The target is a quercetin dioxygenase-like cupin family protein from Burkholderiales.

Target sequence: MQKTTKTLLRTCITLSTGILLGAFGMGALYAQQSGIKRTVLLKHELSVQGRDAVMGHAEIVSGLETGKHTHPGEEMGYVLEGELVLEADGKPARTLKPGDTYFIEAGQTHNAKASGTSPVKVLAVYIVEKDKPFAAPVK

Starting binder sequence: QPLFSEEEEDEMKDTFIEKTTQAIEETMKVVREANGGDEVKDMQAEMELIDLQFAAFQQFQRLLEELNQ

Backbone model:
């Protein structure tokens, strides 16, 4: 196998990724077609400098998932509806039902899956660093 | 016969995350100006962009898996 063939294929994938990035940025301002919907309920500075509290409602369509990600701070949540499978690095997966709570450490990789036949609804509070992206995906 | 090594696949995934994160940061500069300092609207827009990034990344990972079969 020649390196030229692999190089051309990698170049095509890189160019395709660049096109996706451009369309992603423009489409995200107008798109509401994802199966995951977040609503910010409040955001407020904490007395601890450099931290904000963010409270939000998250809805996950049955069969979908958030994807592995981190936050620059802690997350705690309360399951309002549906069955949530929570995967967090270093811990066994948990199946959470309405009334259950969870805590995610700052920087801890986690994923939330809507595993039942109903959408998952969660009330979550995040204590995050200002001036950092609210979340980052993980491979 | 995989088209890409695991190292090459990891590099493509890292590049995807890096470039989409940069695109979100640049988009948020425009959004913050348009929202006139409304922090709830700014956070709402950021969360929506990040959720879309996650969905797009999941599709990208599936594509890489299919290409390597």
């Amino acid at each position: 196998m020649q390196k030229t063939t692999k190089t051309l294929l990698r170049t095509c994938i890189t160019l395709s990724t660049g096109i996706l990035l451009g369309a992603f940025g423009m489409g995200a301002l107008y798109a509401q077609q994802s199966g995951i919907k977040r609503t910010v309920l409040l955001k407020h500075e904490l007395s601890v400098q450099g931290r904000d509290a963010v409270m939000g409602h998250a809805e996950i369509v049955s069969g979908l998932e958030t994807g592995k990600h981190t936050h620059p701070g802690e997350e705690m949540g309360y399951v309002l509806e549906g069955e949530l499978v929570l995967e967090a690095d270093g811990k066994p997966a948990r199946t959470l039902k309405p009334g259950d709570t969870y805590f995610i450490e700052a920087g801890q990789t986690h994923n939330a899956k809507a595993s039942g036949t109903s959408p998952v609804k969660v009330l979550a509070v995040y204590i995050v660093e200002k001036d950092k992206p609210f979340a980052a995906p993980v491979k | 016969q995989p088209l890409f090594s695991e190292e090459e696949e990891d590099e493509m995934k890292d590049t995807f995350i890096e470039k989409t994160t940069q695109a979100i940061e640049e988009t948020m500069k425009v959004v913050r100006e348009a929202n006139g300092g409304d922090e709830v609207k700014d956070m709402q827009a950021e969360m929506e962009l990040i959720d879309l990034q996650f969905a797009a990344f999941q599709q990208f990972q599936r594509l890489l898996e299919e290409l390597n079969q």

All structures and effects described here are computed by a structure prediction model, and real binding may differ.

## Design 1: position 43

What does Met43→Ile do in the binder's second helix? Predicted binding is weaker, so Met43 stays. Methionine reaches the target's Val40, Lys43, Val54 and Phe134, while isoleucine loses Val54 and Phe134. The shorter, branched side chain probably cannot reach across this largely hydrophobic patch.

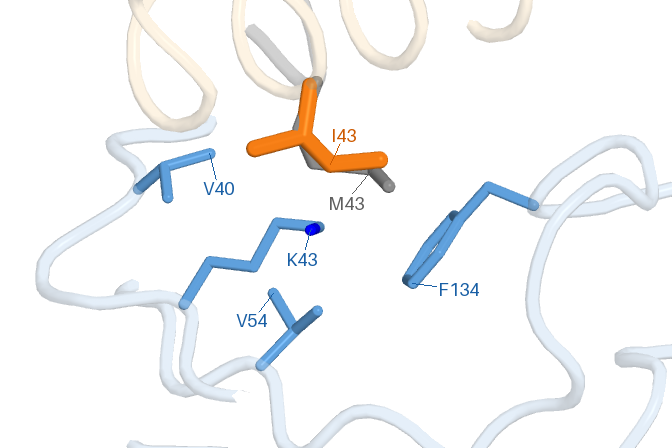
Met43→Ile, with the old side chain in gray, the new one in orange, and the target's Val40, Lys43, Val54 and Phe134 in blue. Throughout, dashed lines are the polar contacts of just the one model drawn; the text goes by what most predictions agree on, which may be fewer bonds.

## Design 2: position 54

How does Phe54→Met fare, further along that helix? Predicted binding is much stronger, and this becomes the best design so far. Methionine keeps the ring's contacts with the target's His69 and Pro137 but loses Ala136. Elsewhere, the binder's Glu8 switches its salt bridge from the target's Arg10 to Lys6. A flexible chain may settle between the target's loops more easily, though the contacts alone do not explain so large a gain.

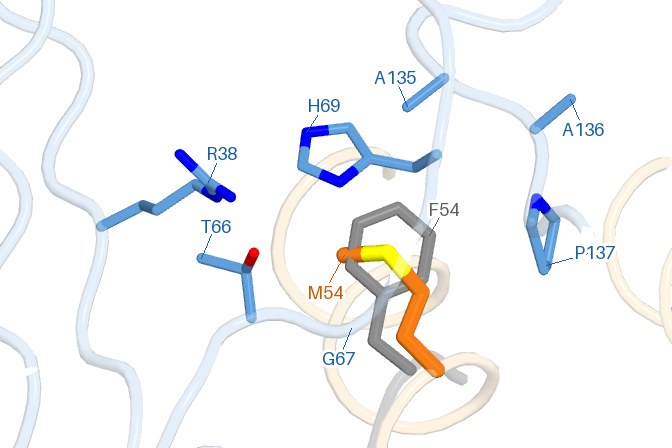
Phe54→Met beside the target's His69, Ala136 and Pro137.

## Design 3: positions 17 and 58

What follows from Ile17→Trp/Gln58→Arg, a swap in each helix? Predicted binding is much weaker, and neither is kept. Tryptophan meets the target's Pro137, as isoleucine does. Gln58 hydrogen-bonds to the target's backbone at Glu65 and Thr66 and rests against Gly67, whereas arginine retains only the Thr66 bond. That loosened hold or the tryptophan's bulk could be responsible.

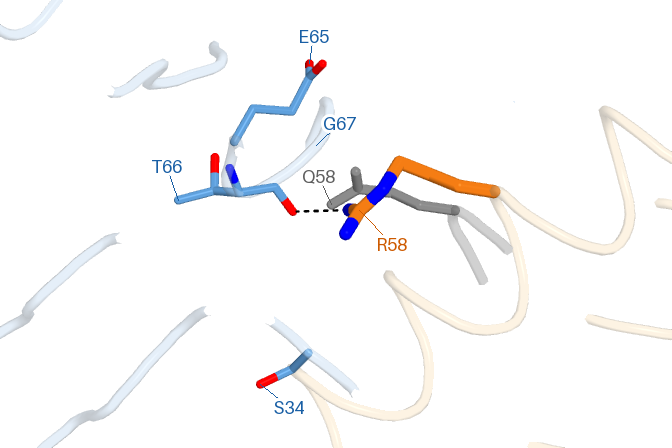
Gln58→Arg beside the target's Glu65, Thr66 and Gly67.

## Design 4: position 46

What is the effect of Glu46→His? It weakens predicted binding, so Glu46 remains. Glutamate hydrogen-bonds to the backbone of the target's Phe134, and histidine instead leans on Pro133. The new contact seems a poor substitute for a bond that anchors this loop.

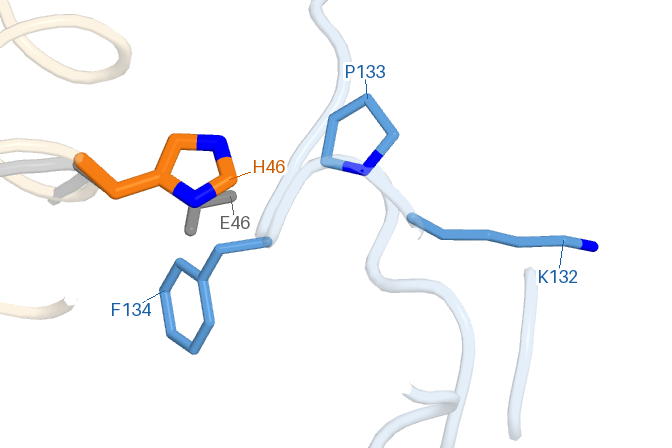
Glu46→His near the target's Pro133 and Phe134.

## Design 5: positions 49 and 53

How does the binder respond to Leu49→Lys/Gln53→His? Predicted binding is far weaker, and both swaps are dropped. Beforehand, Leu49 has no consistent target contact and Gln53 lies against the target's Pro137. Afterwards, the binder cannot be placed reliably, so there are no new contacts to explain the loss.

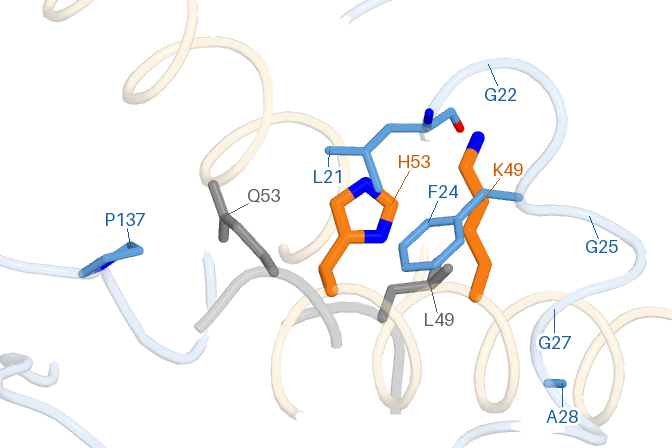
Leu49→Lys/Gln53→His, overlaid on the earlier design's pose, near the target's Leu21, Phe24 and Pro137.

## Design 6: positions 48 and 58

What comes of Glu48→Phe/Gln58→Tyr? The pair makes predicted binding much weaker and is discarded. Phenylalanine finds the target's Ala28, where glutamate has no lasting contact, but tyrosine gives up Gln58's hold on the target's Glu65, Thr66 and Gly67. As in design 3, this suggests that the glutamine's backbone bonds matter, though neither design changes it alone.

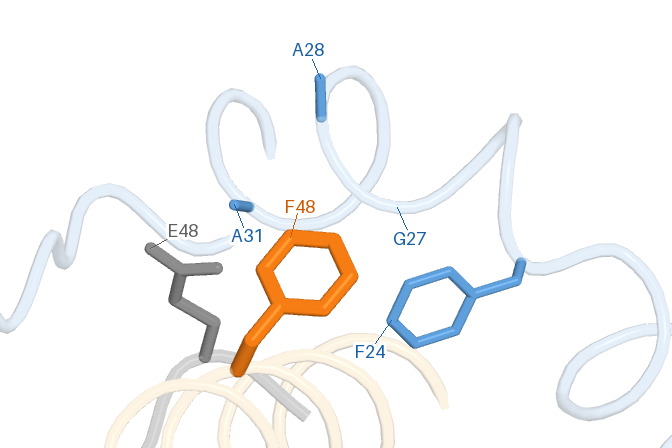
Glu48→Phe near the target's Phe24 and Ala28.

## Design 7: position 40

What happens with Val40→Glu? Predicted binding is about the same, and valine stays. Either side chain rests against the target's own Val40, so glutamate's carbon stem may stand in for valine. Contacts also shuffle near the binder's N-terminus, with no evident net effect.

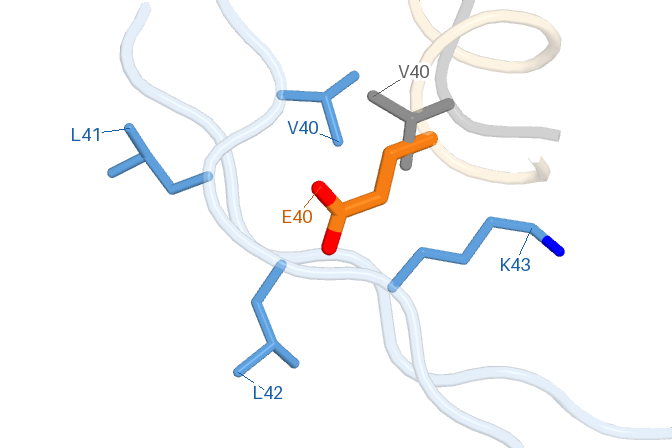
Val40→Glu beside the target's Val40 and Lys43.

## Design 8: position 49

Does Leu49→Met change anything? Predicted binding hardly moves, and the swap is left behind. Leucine has no regular partner on the target, and methionine only grazes the target's Met26, probably too lightly to matter.

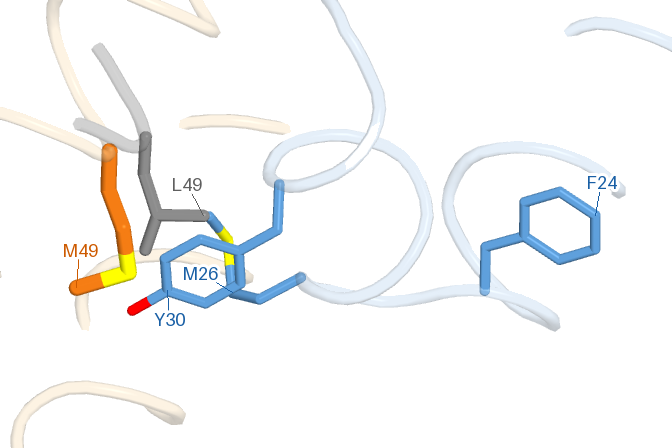
Leu49→Met near the target's Phe24, Met26 and Tyr30.

## Design 9: position 52

Where does Leu52→Gln lead? Predicted binding is stronger, making this the best design so far. Leucine only brushes the target's Ser34, while glutamine settles against Tyr30. A longer, polar side chain may suit this spot because it can lie along the ring while its amide stays in water.

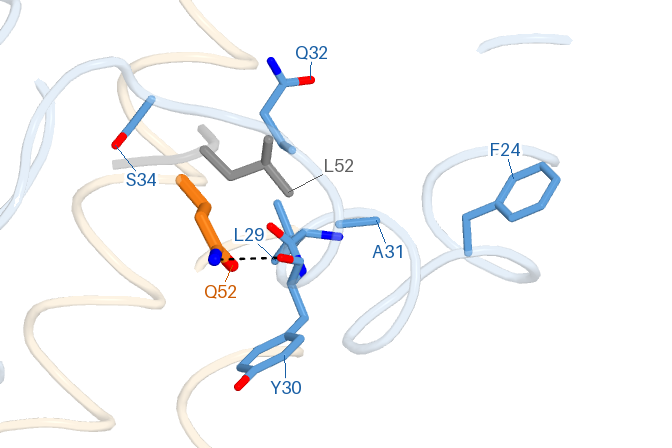
Leu52→Gln near the target's Tyr30 and Ser34.

## Design 10: position 12

What about Met12→Leu in the first helix? Predicted binding is essentially unchanged, so Met12 remains. A faint contact with the target's Ile13 gives way to an equally faint one with Thr14. Neither hydrophobic side chain appears to contribute much.

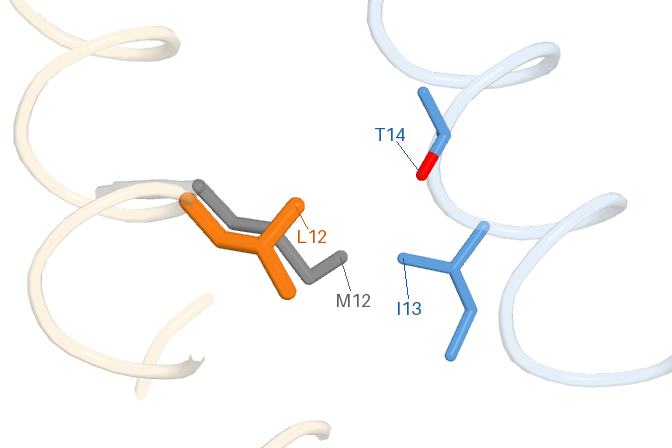
Met12→Leu near the target's Ile13 and Thr14.

## Design 11: position 40

How does Val40→Glu behave now that the binder carries Gln52? Again predicted binding is about level, and valine is retained. Glutamate keeps the contact with the target's Val40 and now hydrogen-bonds to the backbone of Lys43. The cost of drawing a charged group out of water may offset that bond.

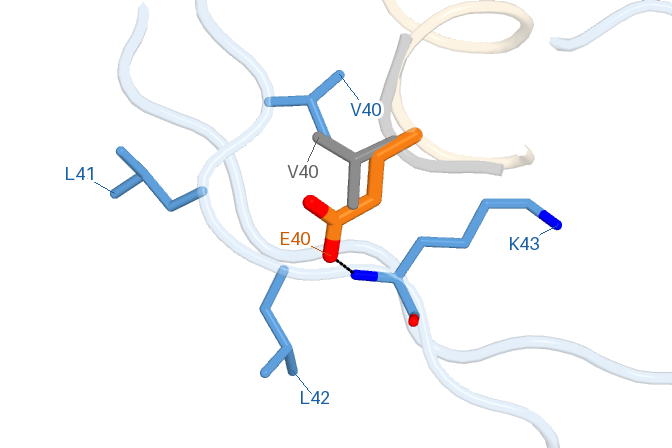
Val40→Glu with the target's Val40, Leu41, Leu42 and Lys43.

## Design 12: positions 40 and 44

What does Val40→Ala/Gln44→Met bring? Weaker predicted binding results, and neither swap is adopted. Alanine scarcely reaches the target's Val40. Methionine touches the target's Thr39 and Val40 but, lacking an amide, loses Gln44's hydrogen bonds to the backbone of Arg38 and Val40. Either the thinner packing or the missing bonds could account for the drop.

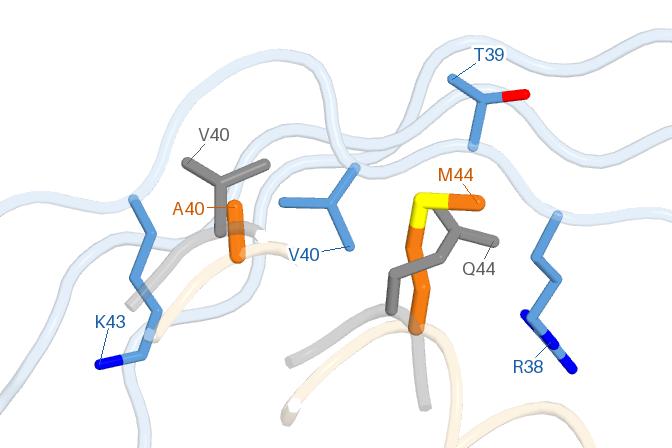
Val40→Ala/Gln44→Met along the target's Arg38, Thr39 and Val40.

## Design 13: positions 23 and 50

How does Ala23→Gln/Ile50→Phe turn out? Predicted binding is stronger, and both swaps enter the best design so far. Glutamine skims the target's Gly18, Ile19, Leu21 and Gly22, where alanine makes no steady contact. Ile50 touches the target's Phe134 and Ala135, while phenylalanine leaves Phe134 and spans His69, Ala135, Ala136 and Pro137, taking over His69 from the binder's Met54. The ring plausibly fills the space between these loops, but its share cannot be separated from the glutamine's.

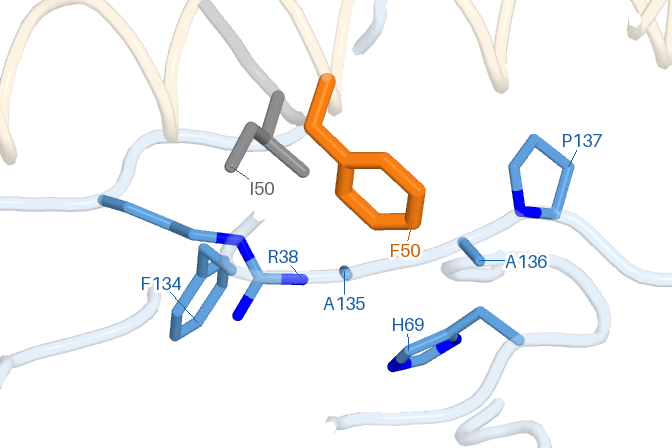
Ile50→Phe among the target's His69, Ala135, Ala136 and Pro137.

## Design 14: position 3

What does Leu3→Phe do in the binder's N-terminal loop? It leaves predicted binding about where it is, and Leu3 stays. Both residues touch the target's Leu9 and hydrogen-bond to Lys6 through their own backbone. The ring trades side-chain contact with the target's Met1 for Lys6, apparently an even exchange.

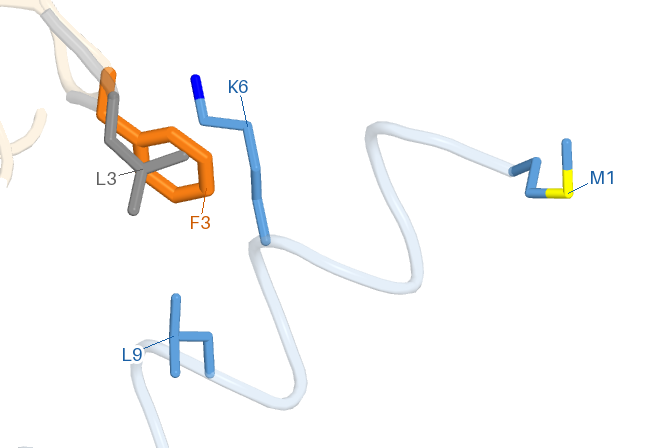
Leu3→Phe near the target's Met1, Lys6 and Leu9.

## Design 15: positions 51 and 53

What is the result of Asp51→Tyr/Gln53→Tyr? Predicted binding weakens, so both are set aside. Tyr51 still touches the target's Ile36 and Arg38, reaches Thr66 and hydrogen-bonds to His69, but loses aspartate's salt bridge with Arg38. Tyr53 leaves the target's Pro137 for Leu21, bonding to its backbone, and the binder's Gln52 loses the target's Tyr30. The new contacts seem not to repay these losses, though neither swap is tested alone.

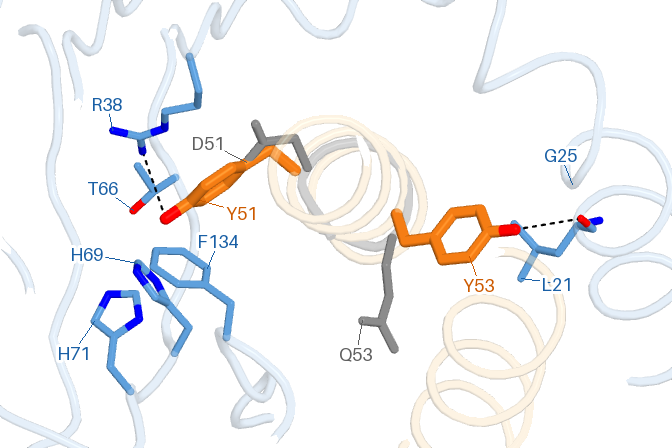
Asp51→Tyr/Gln53→Tyr near the target's Leu21, Arg38, Thr66 and His69.

## Design 16: position 10

What difference does Asp10→Ser make? There is little change in predicted binding, and Asp10 is kept. A hydrogen bond replaces its salt bridge with the target's Lys139. The binder's Asp14 also pairs with that lysine, which may make the charge at position 10 dispensable.

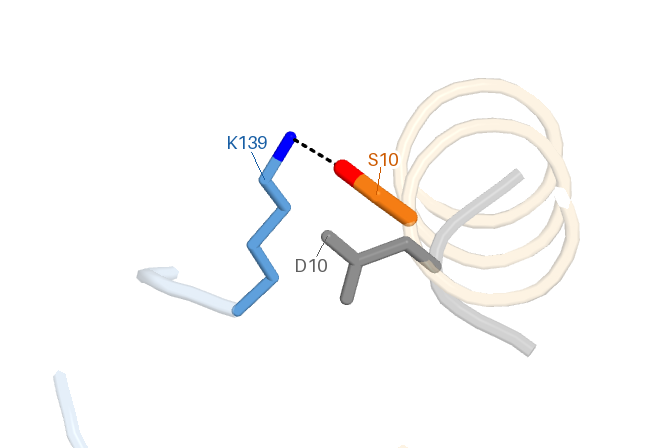
Asp10→Ser beside the target's Lys139.

## What the target wants

The best overall is design 13, which carries Ala23→Gln/Ile50→Phe/Leu52→Gln/Phe54→Met and has much stronger predicted binding than the start.

Final binder sequence: QPLFSEEEEDEMKDTFIEKTTQQIEETMKVVREANGGDEVKDMQAEMELFDQQMAAFQQFQRLLEELNQ

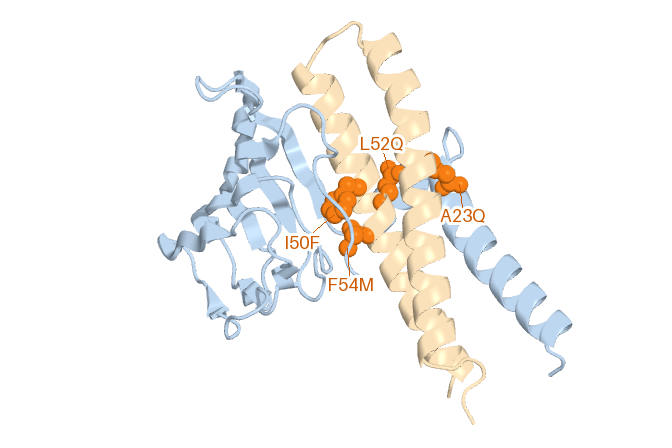
The final complex, with the target in pale blue, the binder in pale orange and the side chains that differ from the start as orange spheres.

The predictions favor a binder whose second helix carries the interface. They favor long, flexible hydrophobic side chains at binder positions 43 and 54, with Met43 reaching the target's Val54 and Phe134, and Met54 meeting Gly67 and Pro137. The binder's Met47, never varied, also lies on the target's Val40 and Phe134. Phe50, favored together with Gln23, spans the target's His69 and the loop from Ala135 to Pro137.

Around this core, the predictions favor polar side chains: the binder's Glu46 bonding to the target's backbone and Gln52 against the target's Tyr30. Paired swaps also suggest keeping the binder's Gln44 and Gln58 for backbone bonds, Asp51 for the target's Arg38, and Gln53 for its Pro137.

Binder positions 3, 10, 12, 40 and 49 each tolerate the single swap tried. The predictions argue against isoleucine at 43, a return to phenylalanine at 54, and trading backbone hydrogen bonds or the Arg38 salt bridge for extra bulk.